A tyrosine stands on a helix of the target, a DUF1896 family protein, next to a glutamate and amid a mix of apolar and polar side chains. A nanobody (VHH) is modelled against this surface. Every structure here is a prediction, and every statement about binding is drawn from those predictions, with no measurement behind it.

Target sequence: MEAILQQKLHDYIVSHNPELLLKLQENFSLTTYISDKVAVTMAMVKSLIQEGRTPYDIEELALQEMTAELRPSKFLYLKNILEEEFPDEYNKFSEAGVLTYELVNLIDACQEIFQNAEFSEANEDNRFLRYAVIAQVHDYLL

Starting nanobody: QVQLQESGGGLVQPGGSLRLSCAASGTTSNLYRMGWYRQAPGKERELVASIYGNGATIYAESVEGRFTISRDNVKNTLYLQMNSLKPEDTAMYYCRDGPHGSWGQGTQVTVSS

Predicted starting complex, target first:
């Protein structure tokens, strides 16, 4: 069970939070971060096994618990904005192999906007937040 | 916190060359791009060239083929080789590390007959 959850958390971070992945790799902390998160979750996993939950349900609930502080993904939010609202720049960065670097830079450039809005699952569809982020992306790209 | 100091500007004739240097003090991050920017009188500051942690480079269309950005990780120094200079390249040139890096004093490049 632990090894399965470690792989699932790793795969989640790679796809949803590459800015975290890169920072952990730079600090040589990736393996420790993943093992610590899974270890903390194992008490919940043991309780769910005793409740007779299926392995599929246990893995899903455990992943939701381990990723709660990582949701929603600012990386994917900005990737969508860049792709939809700035497609020429998106394609240029993709073709040059620098899209991930630019998106990580954009997360930092938008940090105050995300903080002031308290970016969360509750407001990730808010159009006024989206307009503010689009304006900041436009200024970043100039 | 990184502090950057630009140098290498000057007066040059059209068609000439200059090499700008940007010395970094402190730790730079491979997570961010480094870049050269310029600001002509009465215009907004614009990104001229970028270099990334993987070595990839991007150039503004107006300088592509004429300017080359490079990085010496041992000396912690960013360079901009500027060839075939035009009067339109006249500007104050700045280097920057990431989207929140401080703007320094810059180095003036003047291209004039």
């Amino acid at each position: 069970m632990e090894a399965i959850l470690q792989q699932k958390l790793h795969d989640y971070i790679v796809s949803h939070n590459p800015e975290l992945l890169l920072k952990l790799q730079e600090n040589f902390s990736l393996t420790t971060y993943i093992s610590d998160k899974v270890a903390v979750t194992m008490a919940m996993v043991k309780s769910l096994i005793q409740e007779g939950r299926t392995p599929y349900d246990i893995e899903e609930l455990a992943l939701q618990e381990m990723t709660a502080e990582l949701r929603p993904s600012k990386f994917l939010y900005l990737k969508n904005i860049l792709e939809e609202e700035f497609p020429d720049e998106y394609n240029k960065f993709s073709e040059a192999g620098v899209l991930t670097y630019e998106l990580v830079n954009l997360i930092d450039a938008c940090q105050e906007i995300f903080q002031n809005a308290e970016f969360s699952e509750a407001n990730e569809d808010n159009r006024f937040l989206r307009y503010a982020v689009i304006a900041q992306v436009h200024d970043y790209l100039l | 916190q990184v502090q950057l100091q630009e140098s290498g500007g000057g007066l040059v004739q059209p068609g000439g060359s200059l090499r700008l240097s940007c010395a970094a003090s402190g730790t730079t991050s491979n997570l961010y791009r480094m870049g050269w920017y310029r600001q002509a009188p009465g215009k907004e500051r614009e990104l001229v060239a970028s270099i990334y942690g993987n070595g990839a480079t991007i150039y503004a269309e107006s300088v592509e083929g004429r300017f080359t950005i490079s990085r010496d990780n041992v000396k912690n120094t960013l360079y901009l080789q500027m060839n075939s200079l035009k009067p339109e390249d006249t500007a104050m040139y700045y280097c920057r590390d990431g989207p929140h890096g401080s703007w320094g004093q810059g180095t003036q490049v003047t291209v004039s007959s």

Numbering runs sequentially along each chain, without an antibody scheme. That tyrosine is target Tyr101, and the nanobody's CDR2 lies against it and Glu102. CDR1 stretches from target Leu22 to Glu102 and Asp108, while CDR3 meets target Asn105, Asp108, Ala109 and Tyr140. Each step mutates the nanobody and is compared with the baseline, the best design up to that point.

What happens when the starting design takes Thr28Ile/His100Arg, in CDR1 and CDR3?

Result: The pair is predicted to boost binding and becomes the baseline. The histidine hydrogen-bonds to target Asp108, backbone included. Arginine, longer and positively charged, forms a salt bridge with that acid and reaches target Gln111 for a hydrogen bond. Position 28 has no steady contact either way, so arginine is the likelier cause, though it is not tested alone.

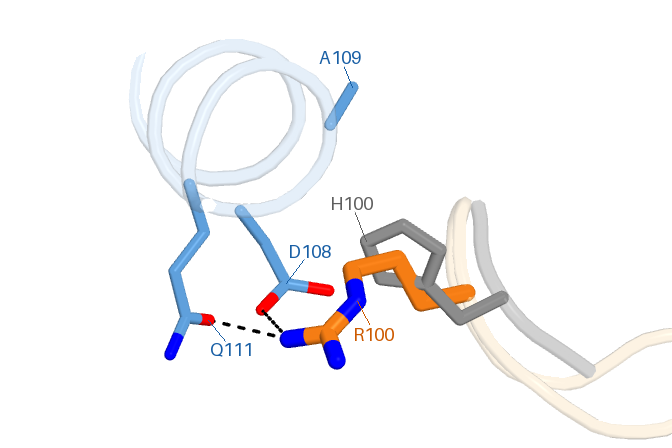
His100Arg with target Asp108, Ala109 and Gln111; close-ups show the old side chain in gray, the new in orange and target residues in blue. Throughout, dashed lines are the polar contacts of just the one model drawn; the text goes by what most predictions agree on, which may be fewer bonds.

How does Asn30Ser/Leu31Thr in CDR1 fare?

Result: Predicted binding is weaker, and the baseline stays. The binder's Asn30 has a backbone hydrogen bond to target Glu26, and its Leu31 rests against target Leu22 and Lys23. Serine only grazes Glu26, and threonine just brushes Glu26 and Tyr101. A polar threonine may suit this apolar patch poorly, but either mutation could be responsible.

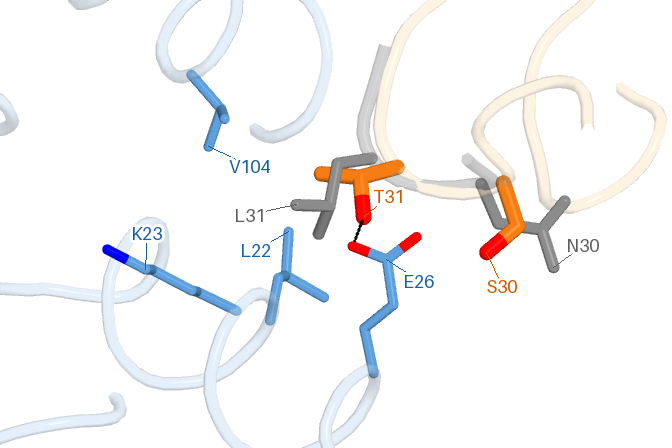
Asn30Ser/Leu31Thr with target Leu22, Lys23, Glu26 and Val104.

What follows from Tyr52Ile in CDR2 together with Pro99Lys in CDR3?

Result: Predicted binding is much weaker, and both are discarded. In the baseline, the binder's Tyr52 lies against target Val98, Tyr101 and Glu102 and hydrogen-bonds to the glutamate, while its Pro99 sits against target Asn105, Asp108, Ala109 and Tyr140. The variant has no reliable pose, so its contacts are unknown. Isoleucine cannot make that hydrogen bond, and lysine may crowd the proline's spot.

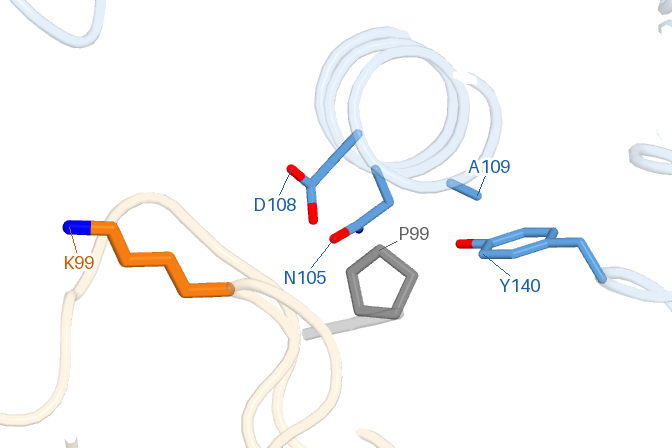
Pro99Lys, laid onto the baseline pose, with target Asn105, Asp108, Ala109 and Tyr140.

What is the effect of Gly53Val/Asn54Met in CDR2?

Result: This is predicted to diminish binding greatly and is not kept. The binder's Gly53 skims target Tyr101. Its Asn54 leans on that ring, makes a backbone hydrogen bond to the same residue and also bonds to the backbone of target Gly97. The variant cannot be placed with confidence. Valine may restrict the turn, and methionine lacks asparagine's polar amide.

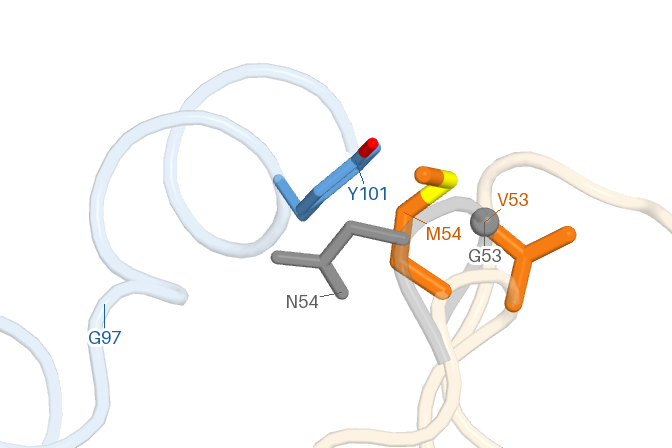
Gly53Val/Asn54Met with target Gly97 and Tyr101.

Where does Leu31Ile/Pro99Ala, in CDR1 and CDR3, leave the design?

Result: Predicted binding is stronger, and both mutations enter the baseline. Isoleucine keeps the leucine's contacts with target Leu22 and Lys23 and adds Glu26. Alanine gives up the proline's contact with target Asp108 but holds Asn105, Ala109 and Tyr140. A methyl group appears sufficient there, although the gain cannot be assigned to one mutation.

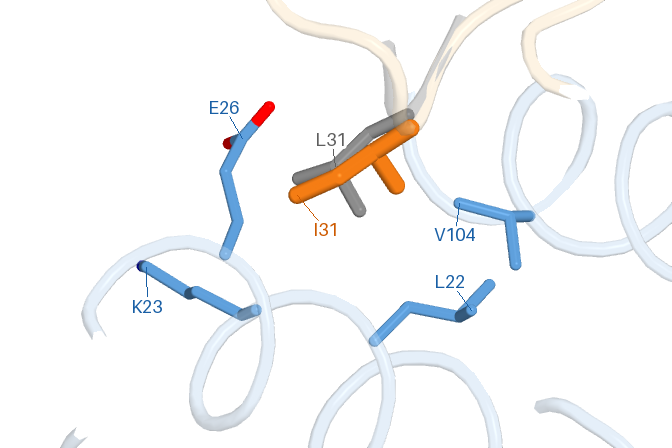
Leu31Ile with target Leu22, Lys23, Glu26 and Val104.

How does the design respond to Tyr52Val/Gly98Ser, in CDR2 and CDR3?

Result: Predicted binding is far weaker, so the baseline stands. No trustworthy pose emerges. Valine has neither the ring that the binder's Tyr52 sets against target Val98 and Tyr101 nor a group to bond with Glu102. The binder's Gly98 has only a glancing contact with target Asn105, and serine's share in the loss is unknown.

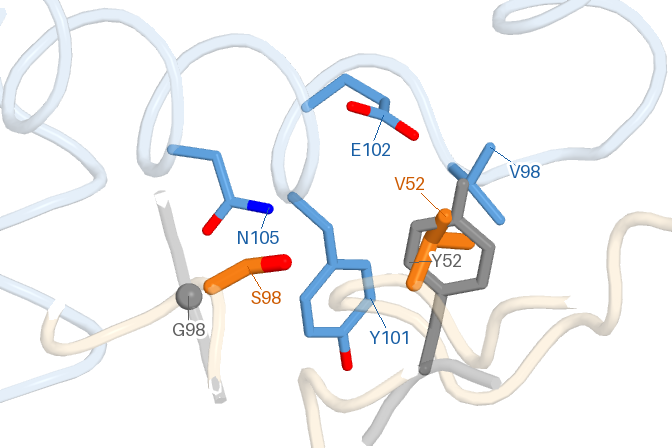
Tyr52Val/Gly98Ser, laid onto the baseline pose, with target Val98, Tyr101, Glu102 and Asn105.

What does Met34Gln/Ile58Leu, in CDR1 and CDR2, do?

Result: It is predicted to boost binding, and both mutations are carried forward. Leucine covers the same apolar patch as isoleucine, target Phe93 and Ala96. Position 34 has no steady target contact before or after, and the binder's Tyr32 loses contact with target Val104. These contacts do not explain the gain.

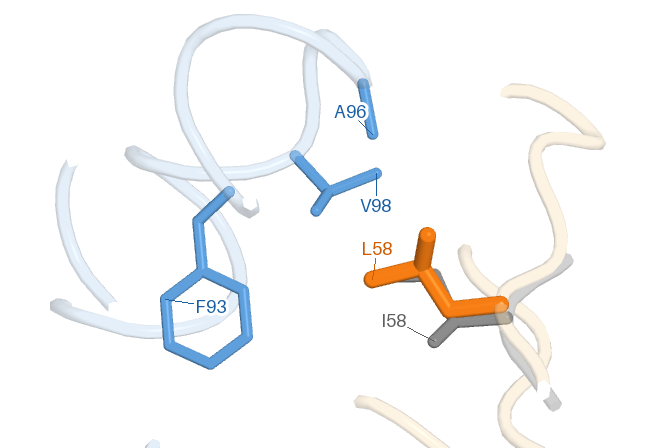
Ile58Leu with target Phe93, Ala96 and Val98.

What comes of Ile31His/Arg100Tyr, in CDR1 and CDR3?

Result: The pair is predicted to diminish binding sharply and is set aside. Histidine keeps target Leu22 but loses Lys23 and Glu26. The uncharged tyrosine only brushes target Asp108 and Ala109, and the arginine's hydrogen bond to Gln111 is gone. The binder's Tyr32 regains target Val104, but its Asn30 loses the bond to Glu26 and its Leu58 leaves Ala96.

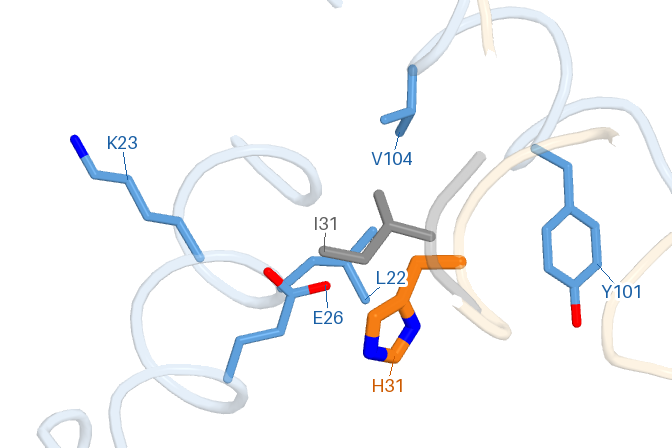
Ile31His with target Leu22, Lys23, Glu26, Tyr101 and Val104.

And what of Ile31Leu/Arg100Tyr?

Result: Predicted binding is weaker, and the baseline is unchanged. Leucine preserves the contacts with target Leu22, Lys23 and Glu26, and the binder's Tyr32 again picks up Val104. The new tyrosine rests on target Asp108 without bonding to Gln111, a plausible cost. This variant differs from the preceding one only at position 31, so the milder loss suggests that leucine suits the spot better than histidine.

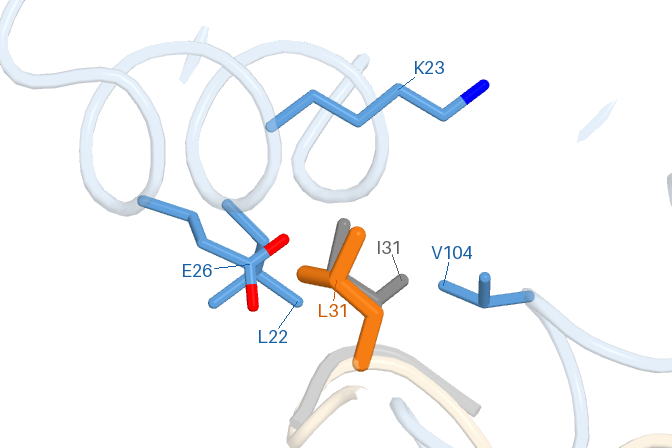
Ile31Leu with target Leu22, Lys23, Glu26 and Val104.

What does Arg100Lys do by itself?

Result: Predicted binding is about the same, and arginine stays. Lysine likewise lies against target Asp108 and hydrogen-bonds to Gln111. A long, positively charged hydrogen-bond donor seems to be what this CDR3 position needs, and either residue supplies it.

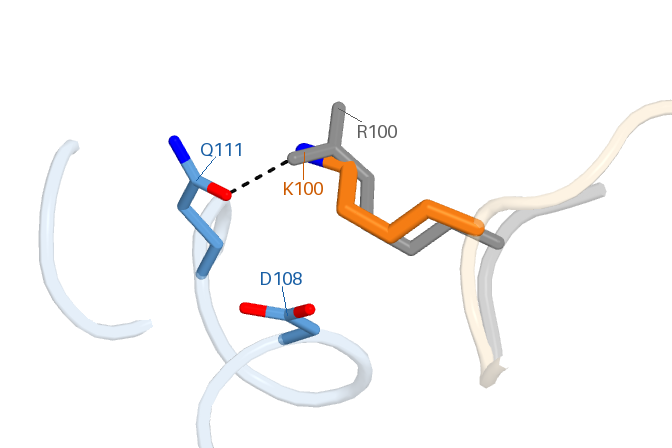
Arg100Lys with target Asp108 and Gln111.

How does Tyr32Leu/Gly53Asn, in CDR1 and CDR2, compare with the baseline?

Result: Predicted binding is much weaker, and neither mutation is kept. Leucine retains the tyrosine's contact with target Asn105 but not Asp108. Asparagine presses on target Tyr101, which glycine only skims. The binder's Leu58 gains target Lys92 and its Arg100 gains Ala109, yet hydrogen bonds vanish from its Ser29 and Asn30 to Glu26 and from its Asn54 to Tyr101. Such scattered changes suggest that the loops shift.

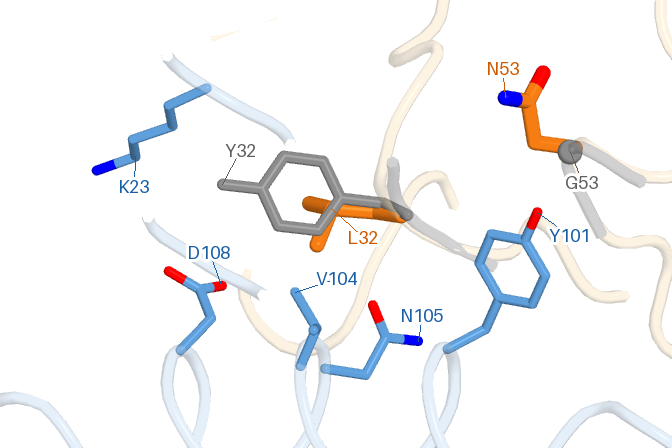
Tyr32Leu/Gly53Asn with target Lys23, Tyr101, Val104, Asn105 and Asp108.

What happens with Tyr52Arg alone in CDR2?

Result: It is predicted to diminish binding greatly and is dropped. The variant finds no dependable pose. Arginine could in principle pair with target Glu102, but a flexible, charged chain apparently cannot replace a ring that both bonds to that acid and fits against Val98 and Tyr101. Here the loss belongs to position 52 alone.

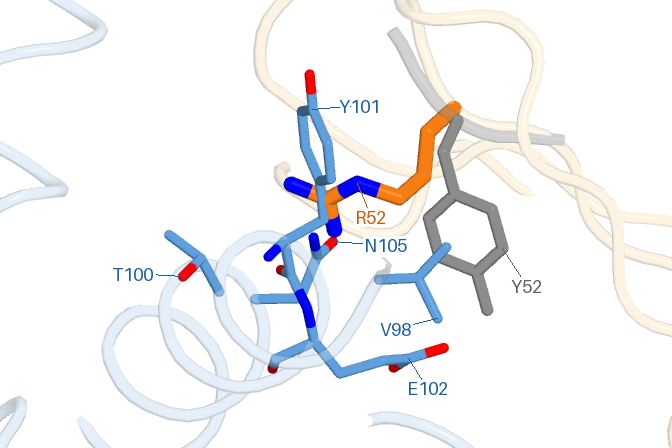
Tyr52Arg, laid onto the baseline pose, with target Val98, Thr100, Tyr101, Glu102 and Asn105.

How does Tyr52Trp/Asn54Gln in CDR2 turn out?

Result: Predicted binding is far weaker, leaving the baseline in place. Tryptophan still meets target Val98 and Tyr101 and hydrogen-bonds to Glu102, but no longer nestles against the glutamate. Glutamine stays on target Tyr101 while losing the asparagine's hydrogen bonds to it and to Gly97. Both residues are larger than those they replace, and either may upset a close fit.

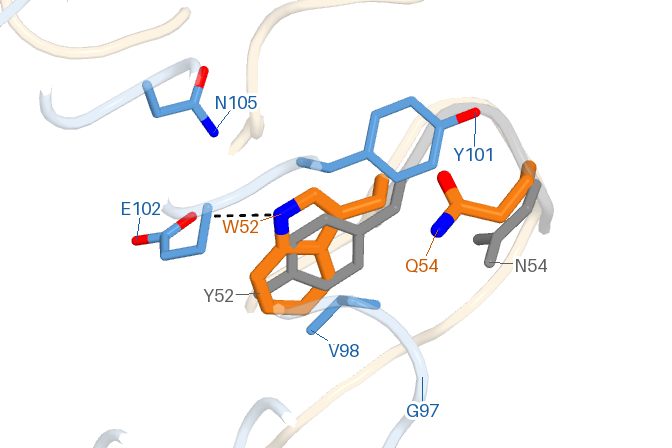
Tyr52Trp/Asn54Gln with target Gly97, Val98, Tyr101, Glu102 and Asn105.

What is the effect of Ile31Val in CDR1?

Result: This single mutation is predicted to boost binding and joins the baseline. Valine touches target Leu22, Lys23 and Glu26, just as isoleucine does, so the contacts offer no clear reason. One carbon smaller and still apolar, unlike the similarly shaped threonine, it may simply fit more comfortably.

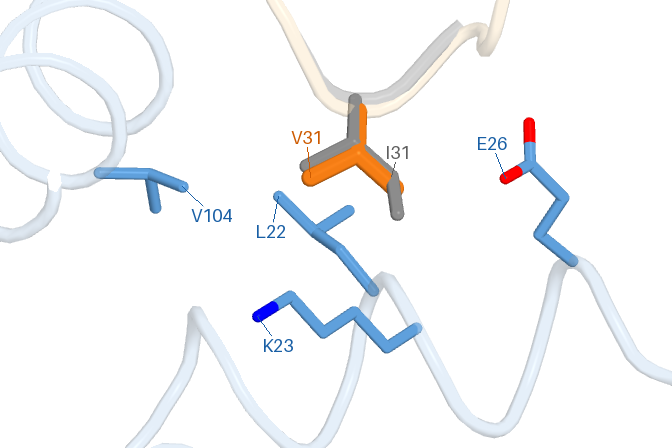
Ile31Val with target Leu22, Lys23, Glu26 and Val104.

What does Tyr52Thr/Gly53Val in CDR2 bring?

Result: Predicted binding is much weaker, and the baseline holds. The variant has no credible placement on the target. Threonine has a hydroxyl but is probably too short to copy the tyrosine's contacts with target Val98, Tyr101 and Glu102. Valine also adds bulk where glycine skims Tyr101, and the two effects cannot be separated.

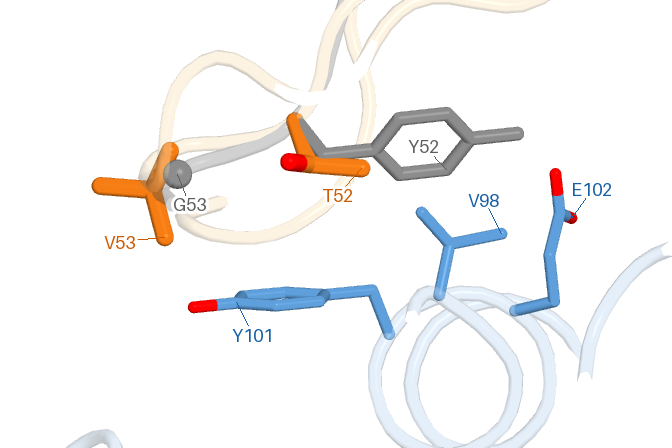
Tyr52Thr/Gly53Val, laid onto the baseline pose, with target Val98, Tyr101 and Glu102.

How does the design take Arg33Tyr/Gly53Leu, in CDR1 and CDR2?

Result: The pair is predicted to diminish binding markedly and is not adopted. The arginine's salt bridge to target Glu102 disappears, and the neutral tyrosine settles on Asn105 instead. Leucine leans on target Tyr101. The binder's Ser29 and Asn30 lose their hydrogen bonds to target Glu26, and its Tyr32 takes over Leu22 from Val31, suggesting that CDR1 is displaced.

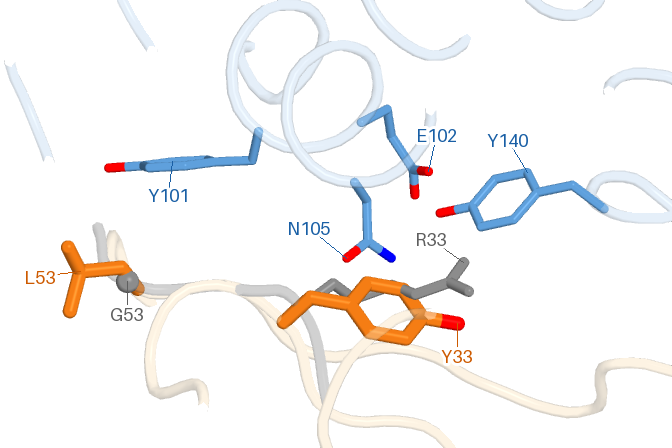
Arg33Tyr/Gly53Leu with target Tyr101, Glu102, Asn105 and Tyr140.

What about Ser29Glu/Arg33Tyr, both in CDR1?

Result: Predicted binding is far weaker, and both are discarded. Glutamate replaces a serine that hydrogen-bonds to target Glu26, and hardly meets that like-charged residue. Tyrosine again trades the Glu102 salt bridge for contact with target Asn105. The binder's Asn30 loses Glu26, and its Val31 loses Leu22 and Lys23. Its Tyr32 gains Leu22 and Tyr101, and its Ala99 a backbone hydrogen bond to Asn105, without making up the deficit. Both Arg33Tyr variants implicate the salt bridge, though neither isolates it.

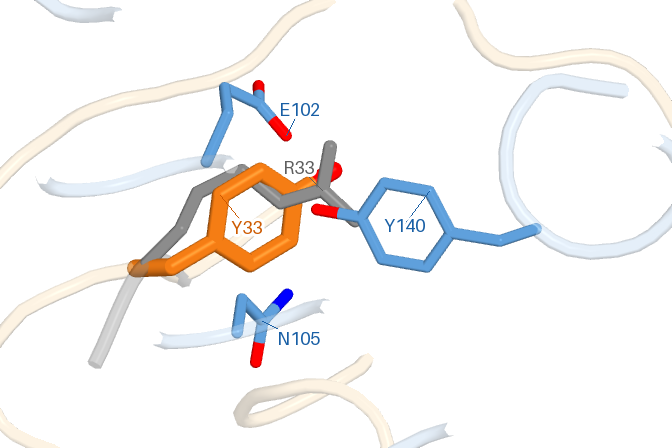
Arg33Tyr with target Glu102, Asn105 and Tyr140.

What follows from Leu58Phe/Ala99Leu, in CDR2 and CDR3?

Result: This is predicted to diminish binding greatly, and the baseline remains. Phenylalanine keeps target Phe93 and Ala96 and adds Lys92. Leucine meets target Asn105, Ala109 and Tyr140 as alanine does, but the binder's neighboring Arg100 loses its hydrogen bond to Gln111. Extra bulk may push CDR3 out of position, although phenylalanine could also contribute.

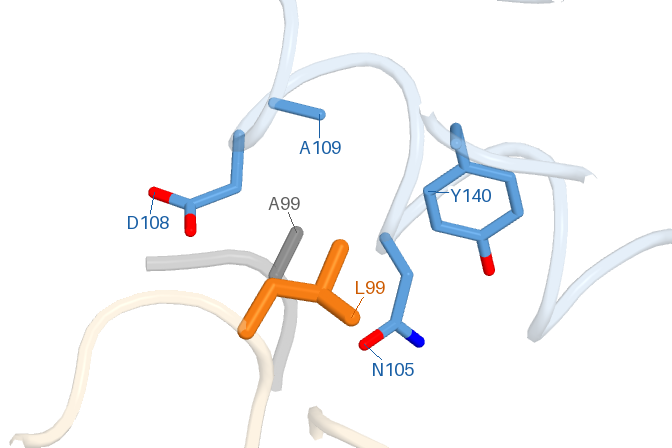
Ala99Leu with target Asn105, Asp108, Ala109 and Tyr140.

The best design overall carries Thr28Ile/Leu31Val/Met34Gln/Ile58Leu/Pro99Ala/His100Arg. Its predicted binding is far stronger than that of the starting nanobody, and its interface is modelled with confidence.

Final nanobody: QVQLQESGGGLVQPGGSLRLSCAASGTISNVYRQGWYRQAPGKERELVASIYGNGATLYAESVEGRFTISRDNVKNTLYLQMNSLKPEDTAMYYCRDGARGSWGQGTQVTVSS

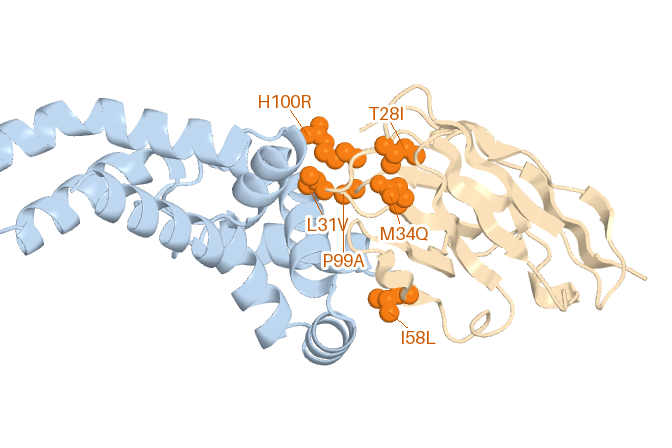
The whole final complex, with the target in pale blue, the binder in pale orange and side chains that differ from the start as orange spheres.

The predictions favor a binder that keeps Tyr52 against target Val98, Tyr101 and Glu102, followed by Gly53 and Asn54, which hydrogen-bonds to target Gly97 and Tyr101. They favor positive charge facing the target's helical acids: Arg33 at Glu102, and arginine or lysine at position 100 beside Asp108, bonding to Gln111. The binder's Tyr32 and framework Gln1 also meet Asp108, while its Ser29 and Asn30 hydrogen-bond to target Glu26.

Elsewhere, modest apolar side chains do best in the models: Val31 against target Leu22 and Lys23, Leu58 against Phe93 and Ala96, and Ala99 against Asn105, Ala109 and Tyr140. The predictions argue against replacing the binder's Tyr52. With less certainty, since these mutations come in pairs, they also disfavor added bulk at 53, 54, 58 or 99, a polar residue at 31, leucine at 32, an acid at 29, and tyrosine in place of Arg33 or Arg100.